Designing a minibinder against a Hodgkinia exonuclease domain

The target is an exonuclease domain-containing protein from Candidatus Hodgkinia cicadicola, possibly just one domain of it. The site spans helices near both ends of its chain and the strands and loops beside them. The binder has 63 residues in three helices.

Target sequence: MIKLNKLLNTTTCVCEVVIDTETTGLDPKHDRIIELAAIEMINGKRTSRVFHSYFNPFPIKVSTSAMAINGLTNEFLSTKPKFKDRVNQFLDLIKNRSLVAHNAVFDAAMINNELTRIGLTNIPNNQWIDTLKLARNLFPGKRNSLSILCKRYKIKSNGQSHSAITDCENLLTLYNLMYFDKTNSILKLSND

Starting binder: MTKSEIKKLMQKIYDLAKKQADKGEPINPDYVSMYRVLAQFVNEVELNPTQEEFIEAVKEFLK

Every structure and outcome here is computed, and none is measured. Each round edits the current lead, initially the starting binder, and is judged against it.

What happens with I13F+V32I+Y35W? Predicted affinity stays about level, and the edits are not kept. In the binder's second helix, Tyr35 lies against target Tyr179, Phe180 and Thr183 and hydrogen-bonds to the Asn184 backbone. Tryptophan keeps Phe180 but turns toward target Asn176 and Leu177. Nearby, Ile32 loses valine's contact with target Phe180, while Phe13 in the first helix finds no lasting partner.

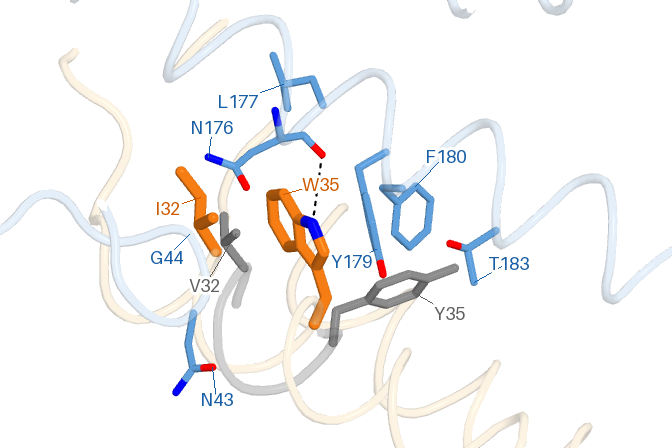
Y35W and V32I near target Asn176, Tyr179 and Phe180, with old side chains gray, new ones orange and target residues blue. Each close-up shows one of several predicted models, with close polar atoms joined by dashes; the text follows the consensus of the predictions, so the two can differ.

How does A21L+Y35V fare? It is inferior by the score. Leu21, in the first helix, leans on target Leu177, which alanine only grazes. Val35, however, keeps just target Phe180 of tyrosine's partners. The lost ring and hydrogen bond plausibly outweigh the added contact.

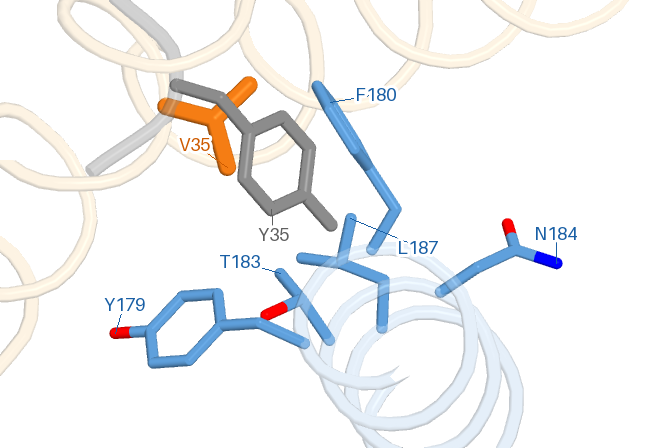
Y35V beside target Tyr179, Phe180, Thr183 and Asn184.

What comes of I13L+S33R? Predicted affinity decreases. Ser33, in the second helix, rests on target Leu8 and hydrogen-bonds to the Asn43 backbone. Arginine trades that bond for ones to target Asn5 and Asn9 and brings its positive charge near Lys45, where repulsion may contribute. Leu13 makes no stable contact.

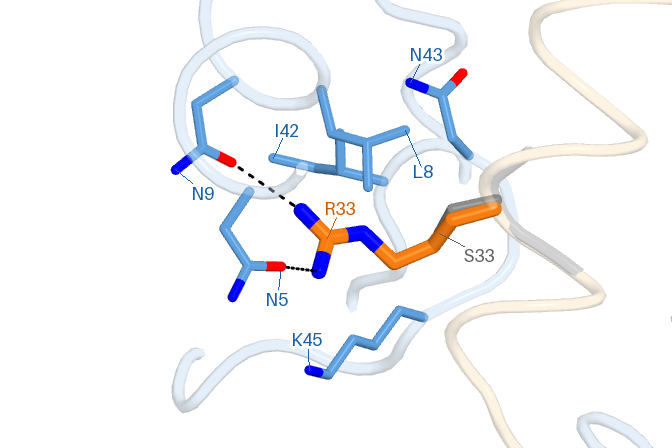
S33R among target Asn5, Leu8, Asn9, Asn43 and Lys45.

And S33H+V58I? The current lead remains superior by the score. His33 keeps target Leu8 and hydrogen-bonds to Thr11 and Asn43, while position 58, in the third helix, still only brushes target Leu4. Binder Asp30 and Phe54 lose contact with target Met1 and Leu4, respectively. Both larger replacements for Ser33 may disturb nearby packing, though neither is tried alone.

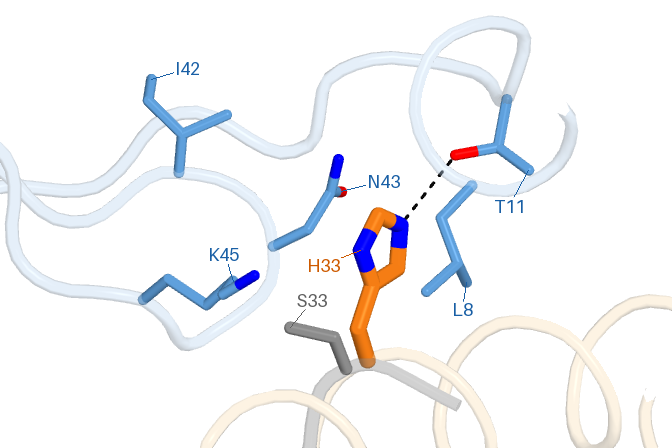
S33H with target Leu8, Thr11 and Asn43.

What does P29E+Y35W+F41S do? Predicted affinity goes down. Trp35 this time keeps tyrosine's packing partners, adds target Leu187 and hydrogen-bonds to Thr183. At the start of the second helix, Glu29 touches target Lys45 as proline does, without a salt bridge. At its far end, Ser41 gives up phenylalanine's faint contact with target Thr11. Tryptophan appears in a level round too, so the other edits are likelier suspects.

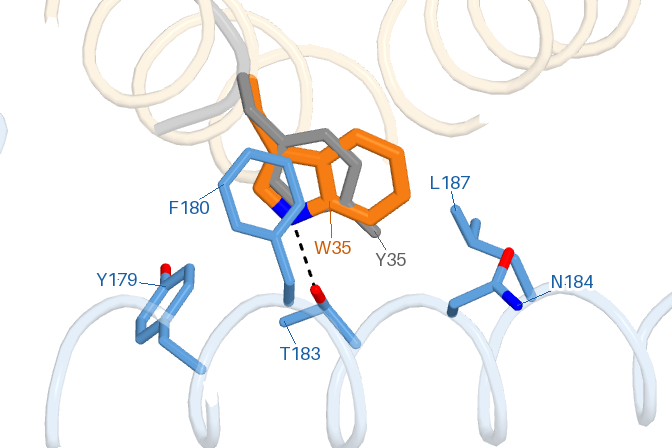
Y35W against target Tyr179, Phe180, Thr183 and Leu187.

Where does Y14V+F54I+F61I lead? The variant is inferior by the score, and the binder shifts on the target. Val14, in the first helix, keeps target Phe180 and Asn184 but lacks tyrosine's hydrogen bond to Asp181. In the third helix, Ile54 loses phenylalanine's hold on target Leu4, Leu7, Leu8 and Thr11, and Ile61 leaves Met1 and Leu4 for Lys45. Shorter, branched side chains probably reach these surfaces poorly, but their effects cannot be separated.

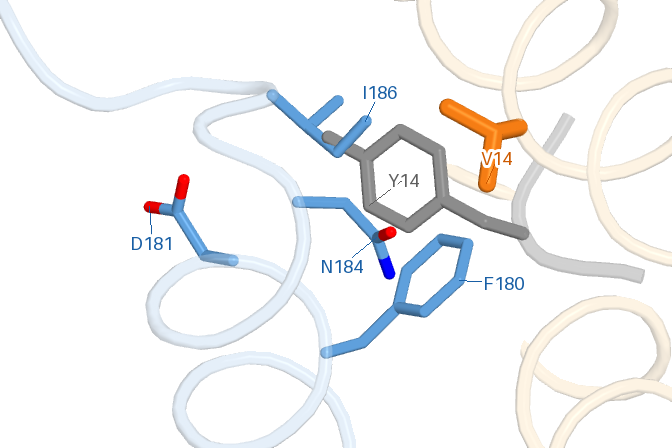
Y14V near target Phe180, Asp181 and Asn184.

What about I27L alone? Predicted affinity is essentially unchanged, and the current lead stays. In the loop after the first helix, either residue lies on target Leu177 and Phe180, which suggests that this hydrophobic patch accepts both shapes.

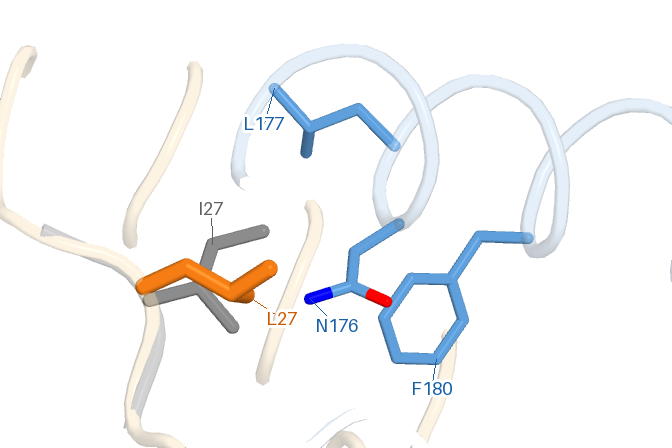
I27L beside target Leu177 and Phe180.

How does G24D+R36Q compare? Predicted affinity decreases sharply. Arg36, midway along the second helix, forms a salt bridge with target Glu16 and lies against Asn43 and Tyr179. The shorter, neutral glutamine keeps Tyr179 and bonds to the target's Gly44 backbone, but loses the other two. Asp24 gains a salt bridge with target Lys154, yet replacing glycine may strain the binder's loop. Either edit could be responsible.

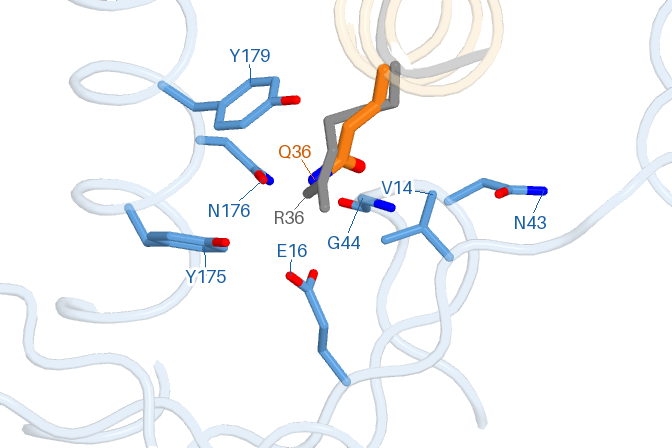
R36Q near target Glu16, Asn43, Gly44 and Tyr179.

What follows from Y14R? Predicted affinity increases, and this becomes the current lead. Arginine keeps target Phe180 and hydrogen-bonds to Asn184 instead of Asp181. Its long stem and charged tip may suit this partly oily, partly acidic surface. Other contacts both appear and vanish, including a new one between binder Ala21 and target Leu177, so no single contact explains the gain.

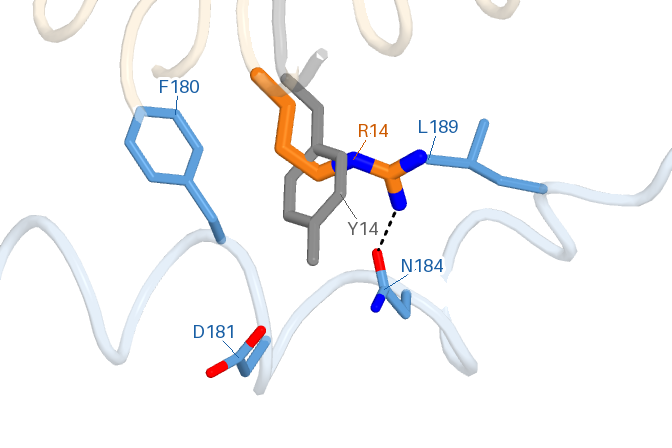
Y14R with target Phe180, Asp181 and Asn184.

What is the effect of I27L+R36W+F54L? The variant is superior by the score, and all three edits are carried forward. Trp36 gives up the salt bridge but keeps arginine's packing partners, spreads onto target Val14, Glu16 and Tyr175, and hydrogen-bonds to Asn176. Leu54 trades target Leu4 for Thr11, and Leu27 adds target Thr173. The broad indole ring is an appealing explanation, especially as I27L alone makes little difference, but F54L may share the credit.

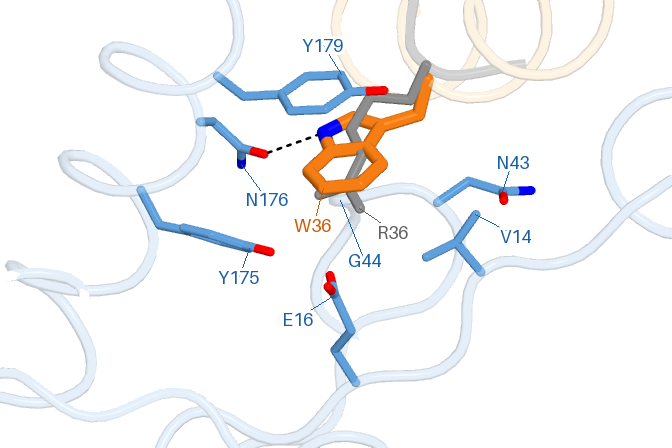
R36W among target Val14, Glu16, Tyr175, Asn176 and Tyr179.

How does W36Y turn out? Predicted affinity falls. Tyrosine preserves the hydrogen bond to target Asn176 and much of tryptophan's packing, but no longer reaches Glu16 or Tyr175. This edit stands alone, so it supports the inference that the larger ring fills the site better.

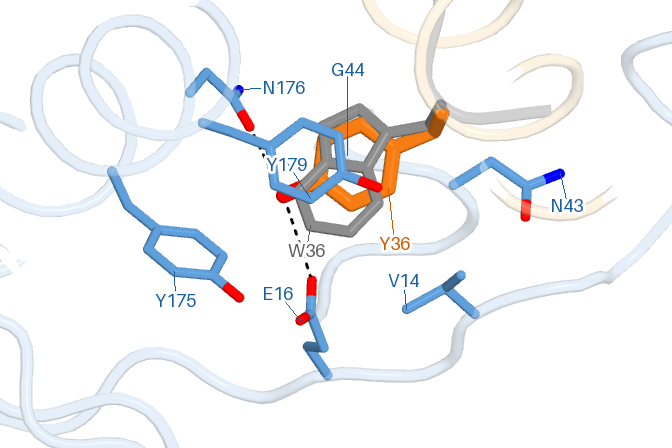
W36Y near target Glu16, Tyr175, Asn176 and Tyr179.

What does G24D+V32S bring? It is far inferior by the score. Val32 sits against target Gly44 and Asn176, whereas the smaller, polar serine touches only Gly44. Asp24 forms a salt bridge, this time with target Lys156, while binder Lys18 loses its own with target Asp181. G24D now features in two large drops, which casts suspicion on it without isolating it.

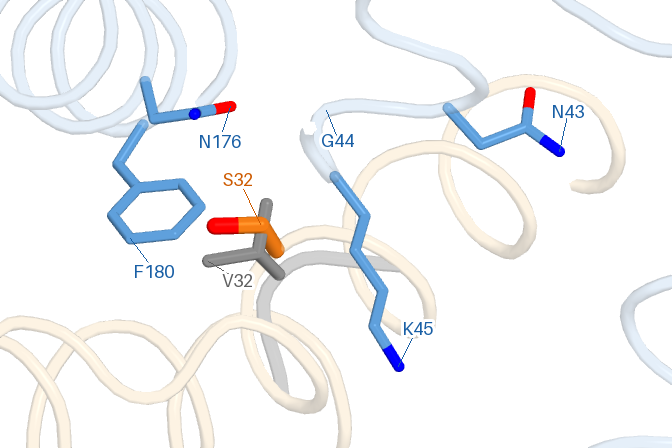
V32S beside target Gly44 and Asn176.

How about R14Y+F61Y? Predicted affinity rises, giving a new current lead. The restored Tyr14 replaces the salt bridge that arginine by now makes with target Asp181 with a hydrogen bond and packing, still covering Phe180 and Asn184. Tyr61 rests on target Met1 and Leu4, just as phenylalanine does. Binder Lys3 and Lys7 gain polar contacts with the target's tail, including a salt bridge from Lys7 to Asp192. Since arginine is favored earlier, the gain may reflect Tyr61 or the changed background.

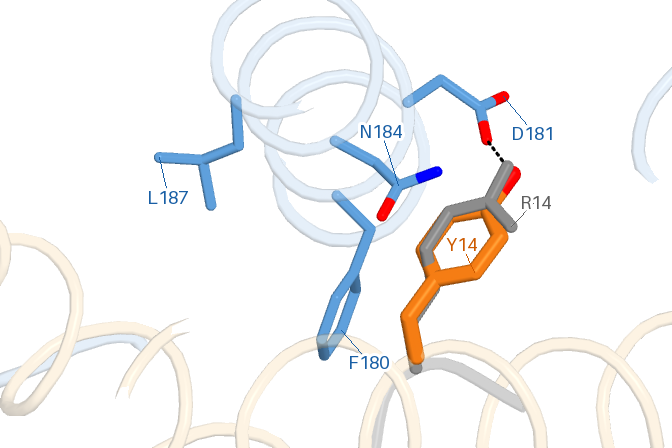
R14Y with target Phe180, Asp181 and Asn184.

What happens under D30N+W36E? Predicted affinity drops steeply, and the binder can no longer be placed reliably. Glu36 would remove tryptophan's broad packing and put a negative charge near target Glu16, a likely source of repulsion. Asp30, early in the second helix, only skims target Met1 and Asn5 in the current lead, so its edit seems the lesser suspect.

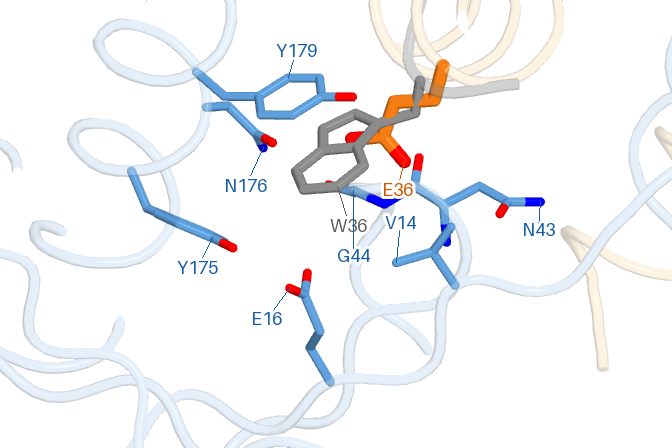
W36E, laid onto the earlier design's pose, near target Glu16, Tyr175 and Tyr179.

Where does V32L+V42E land? Far below the current lead by the score, with no trustworthy model of the complex. Leucine may fit poorly where valine meets target Gly44 and Asn176, although isoleucine is tolerated there earlier. Val42, in the loop after the second helix, touches target Leu187, a hydrophobic partner ill suited to glutamate. Both explanations are tentative.

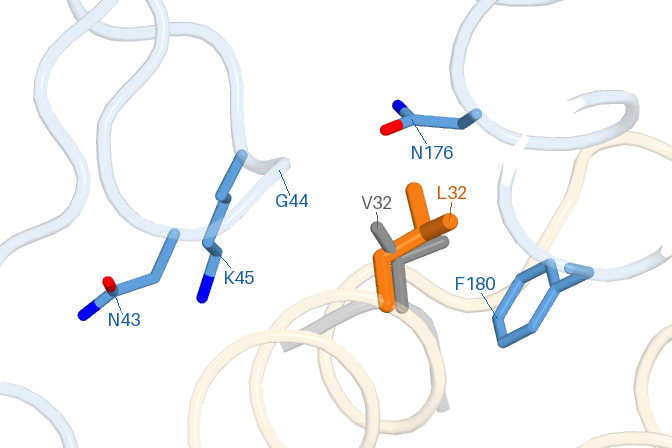
V32L near target Gly44 and Asn176.

What results from F41G+Q51A? There is a large decrease in predicted affinity. Phe41 rests on target Thr11 and Gln51, in the third helix, grazes it, while neither replacement holds any contact. Binder Lys3, Lys7 and Val42 also lose contacts near the target's tail. So little direct contact hardly explains the drop, and glycine may be loosening the end of the second helix.

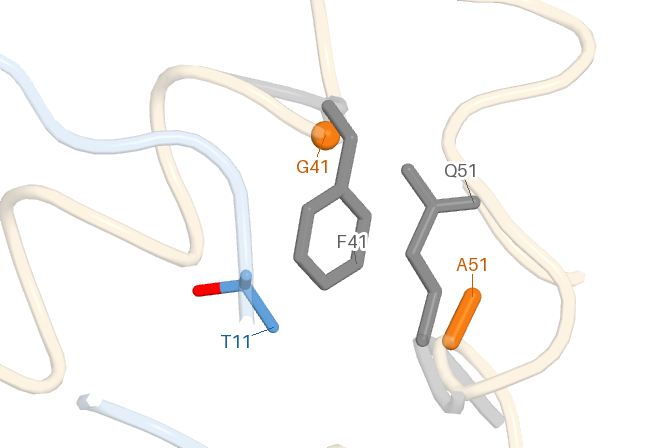
F41G and Q51A beside target Thr11.

How does M34F+Q40D perform? It is greatly inferior by the score, and its placement is uncertain. Both edits are in the second helix. In the current lead, Met34 nestles against target Leu4 and Leu8, and Gln40 touches target Thr12 and Val14 and hydrogen-bonds to Tyr179. A rigid ring might crowd the leucines, while the shorter, charged aspartate might miss that bond.

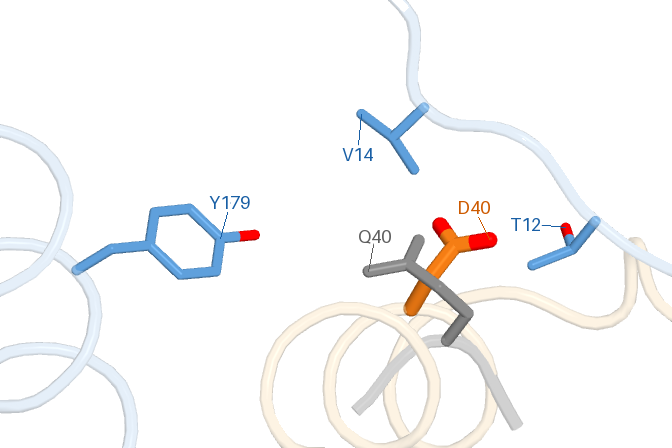
Q40D near target Thr12, Val14 and Tyr179.

What does A17S change? Predicted affinity holds about steady, and the edit is not adopted. Alanine and serine both touch target Phe180 from the first helix, suggesting that either small side chain fits.

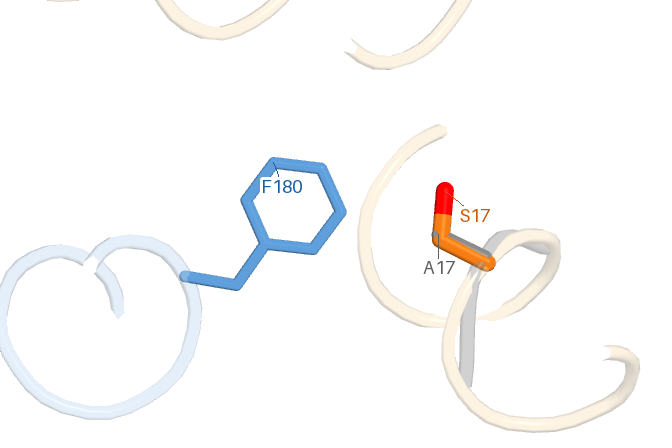
A17S beside target Phe180.

The best design overall comes from the R14Y+F61Y round and differs from the start by I27L+R36W+F54L+F61Y. It is far superior to the start by the score, and its interface is predicted with confidence.

Final binder: MTKSEIKKLMQKIYDLAKKQADKGEPLNPDYVSMYWVLAQFVNEVELNPTQEELIEAVKEYLK

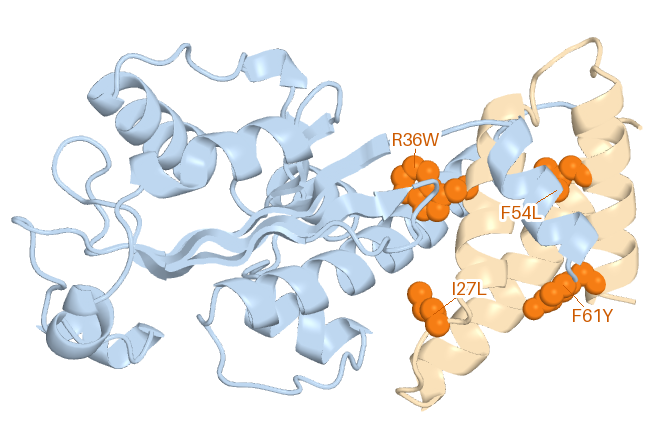
The final complex, with the target pale blue, the binder pale orange and side chains that differ from the start as orange spheres.

So what does this target want from a binder? The predictions favor a second helix that carries the center of the interface with two aromatic residues. Trp36 spreads between target Val14, Glu16, Tyr175 and Tyr179, and Tyr35 covers target Tyr179, Phe180 and Thr183. Around them, the favored binder keeps a compact Val32, a small Ser33, a flexible Met34 and a hydrogen-bonding Gln40.

On one flank, the predictions favor tyrosine or arginine at binder position 14, able both to cover target Phe180 and to bond with Asp181 or Asn184. Binder Lys7 and Lys18 meet the target's acidic Asp192 and Asp181, and either leucine or isoleucine serves at position 27. On the other flank, binder Leu54 and Tyr61 cover the hydrophobic start of the target's chain.

The predictions disfavor smaller or acidic replacements for Trp36. On the weaker evidence of combined edits, they also argue against valine at binder positions 14 and 35, bulk at 33, serine or leucine at 32, aspartate at 24 or 40, glutamate at 42, and stripping the ring from Phe41.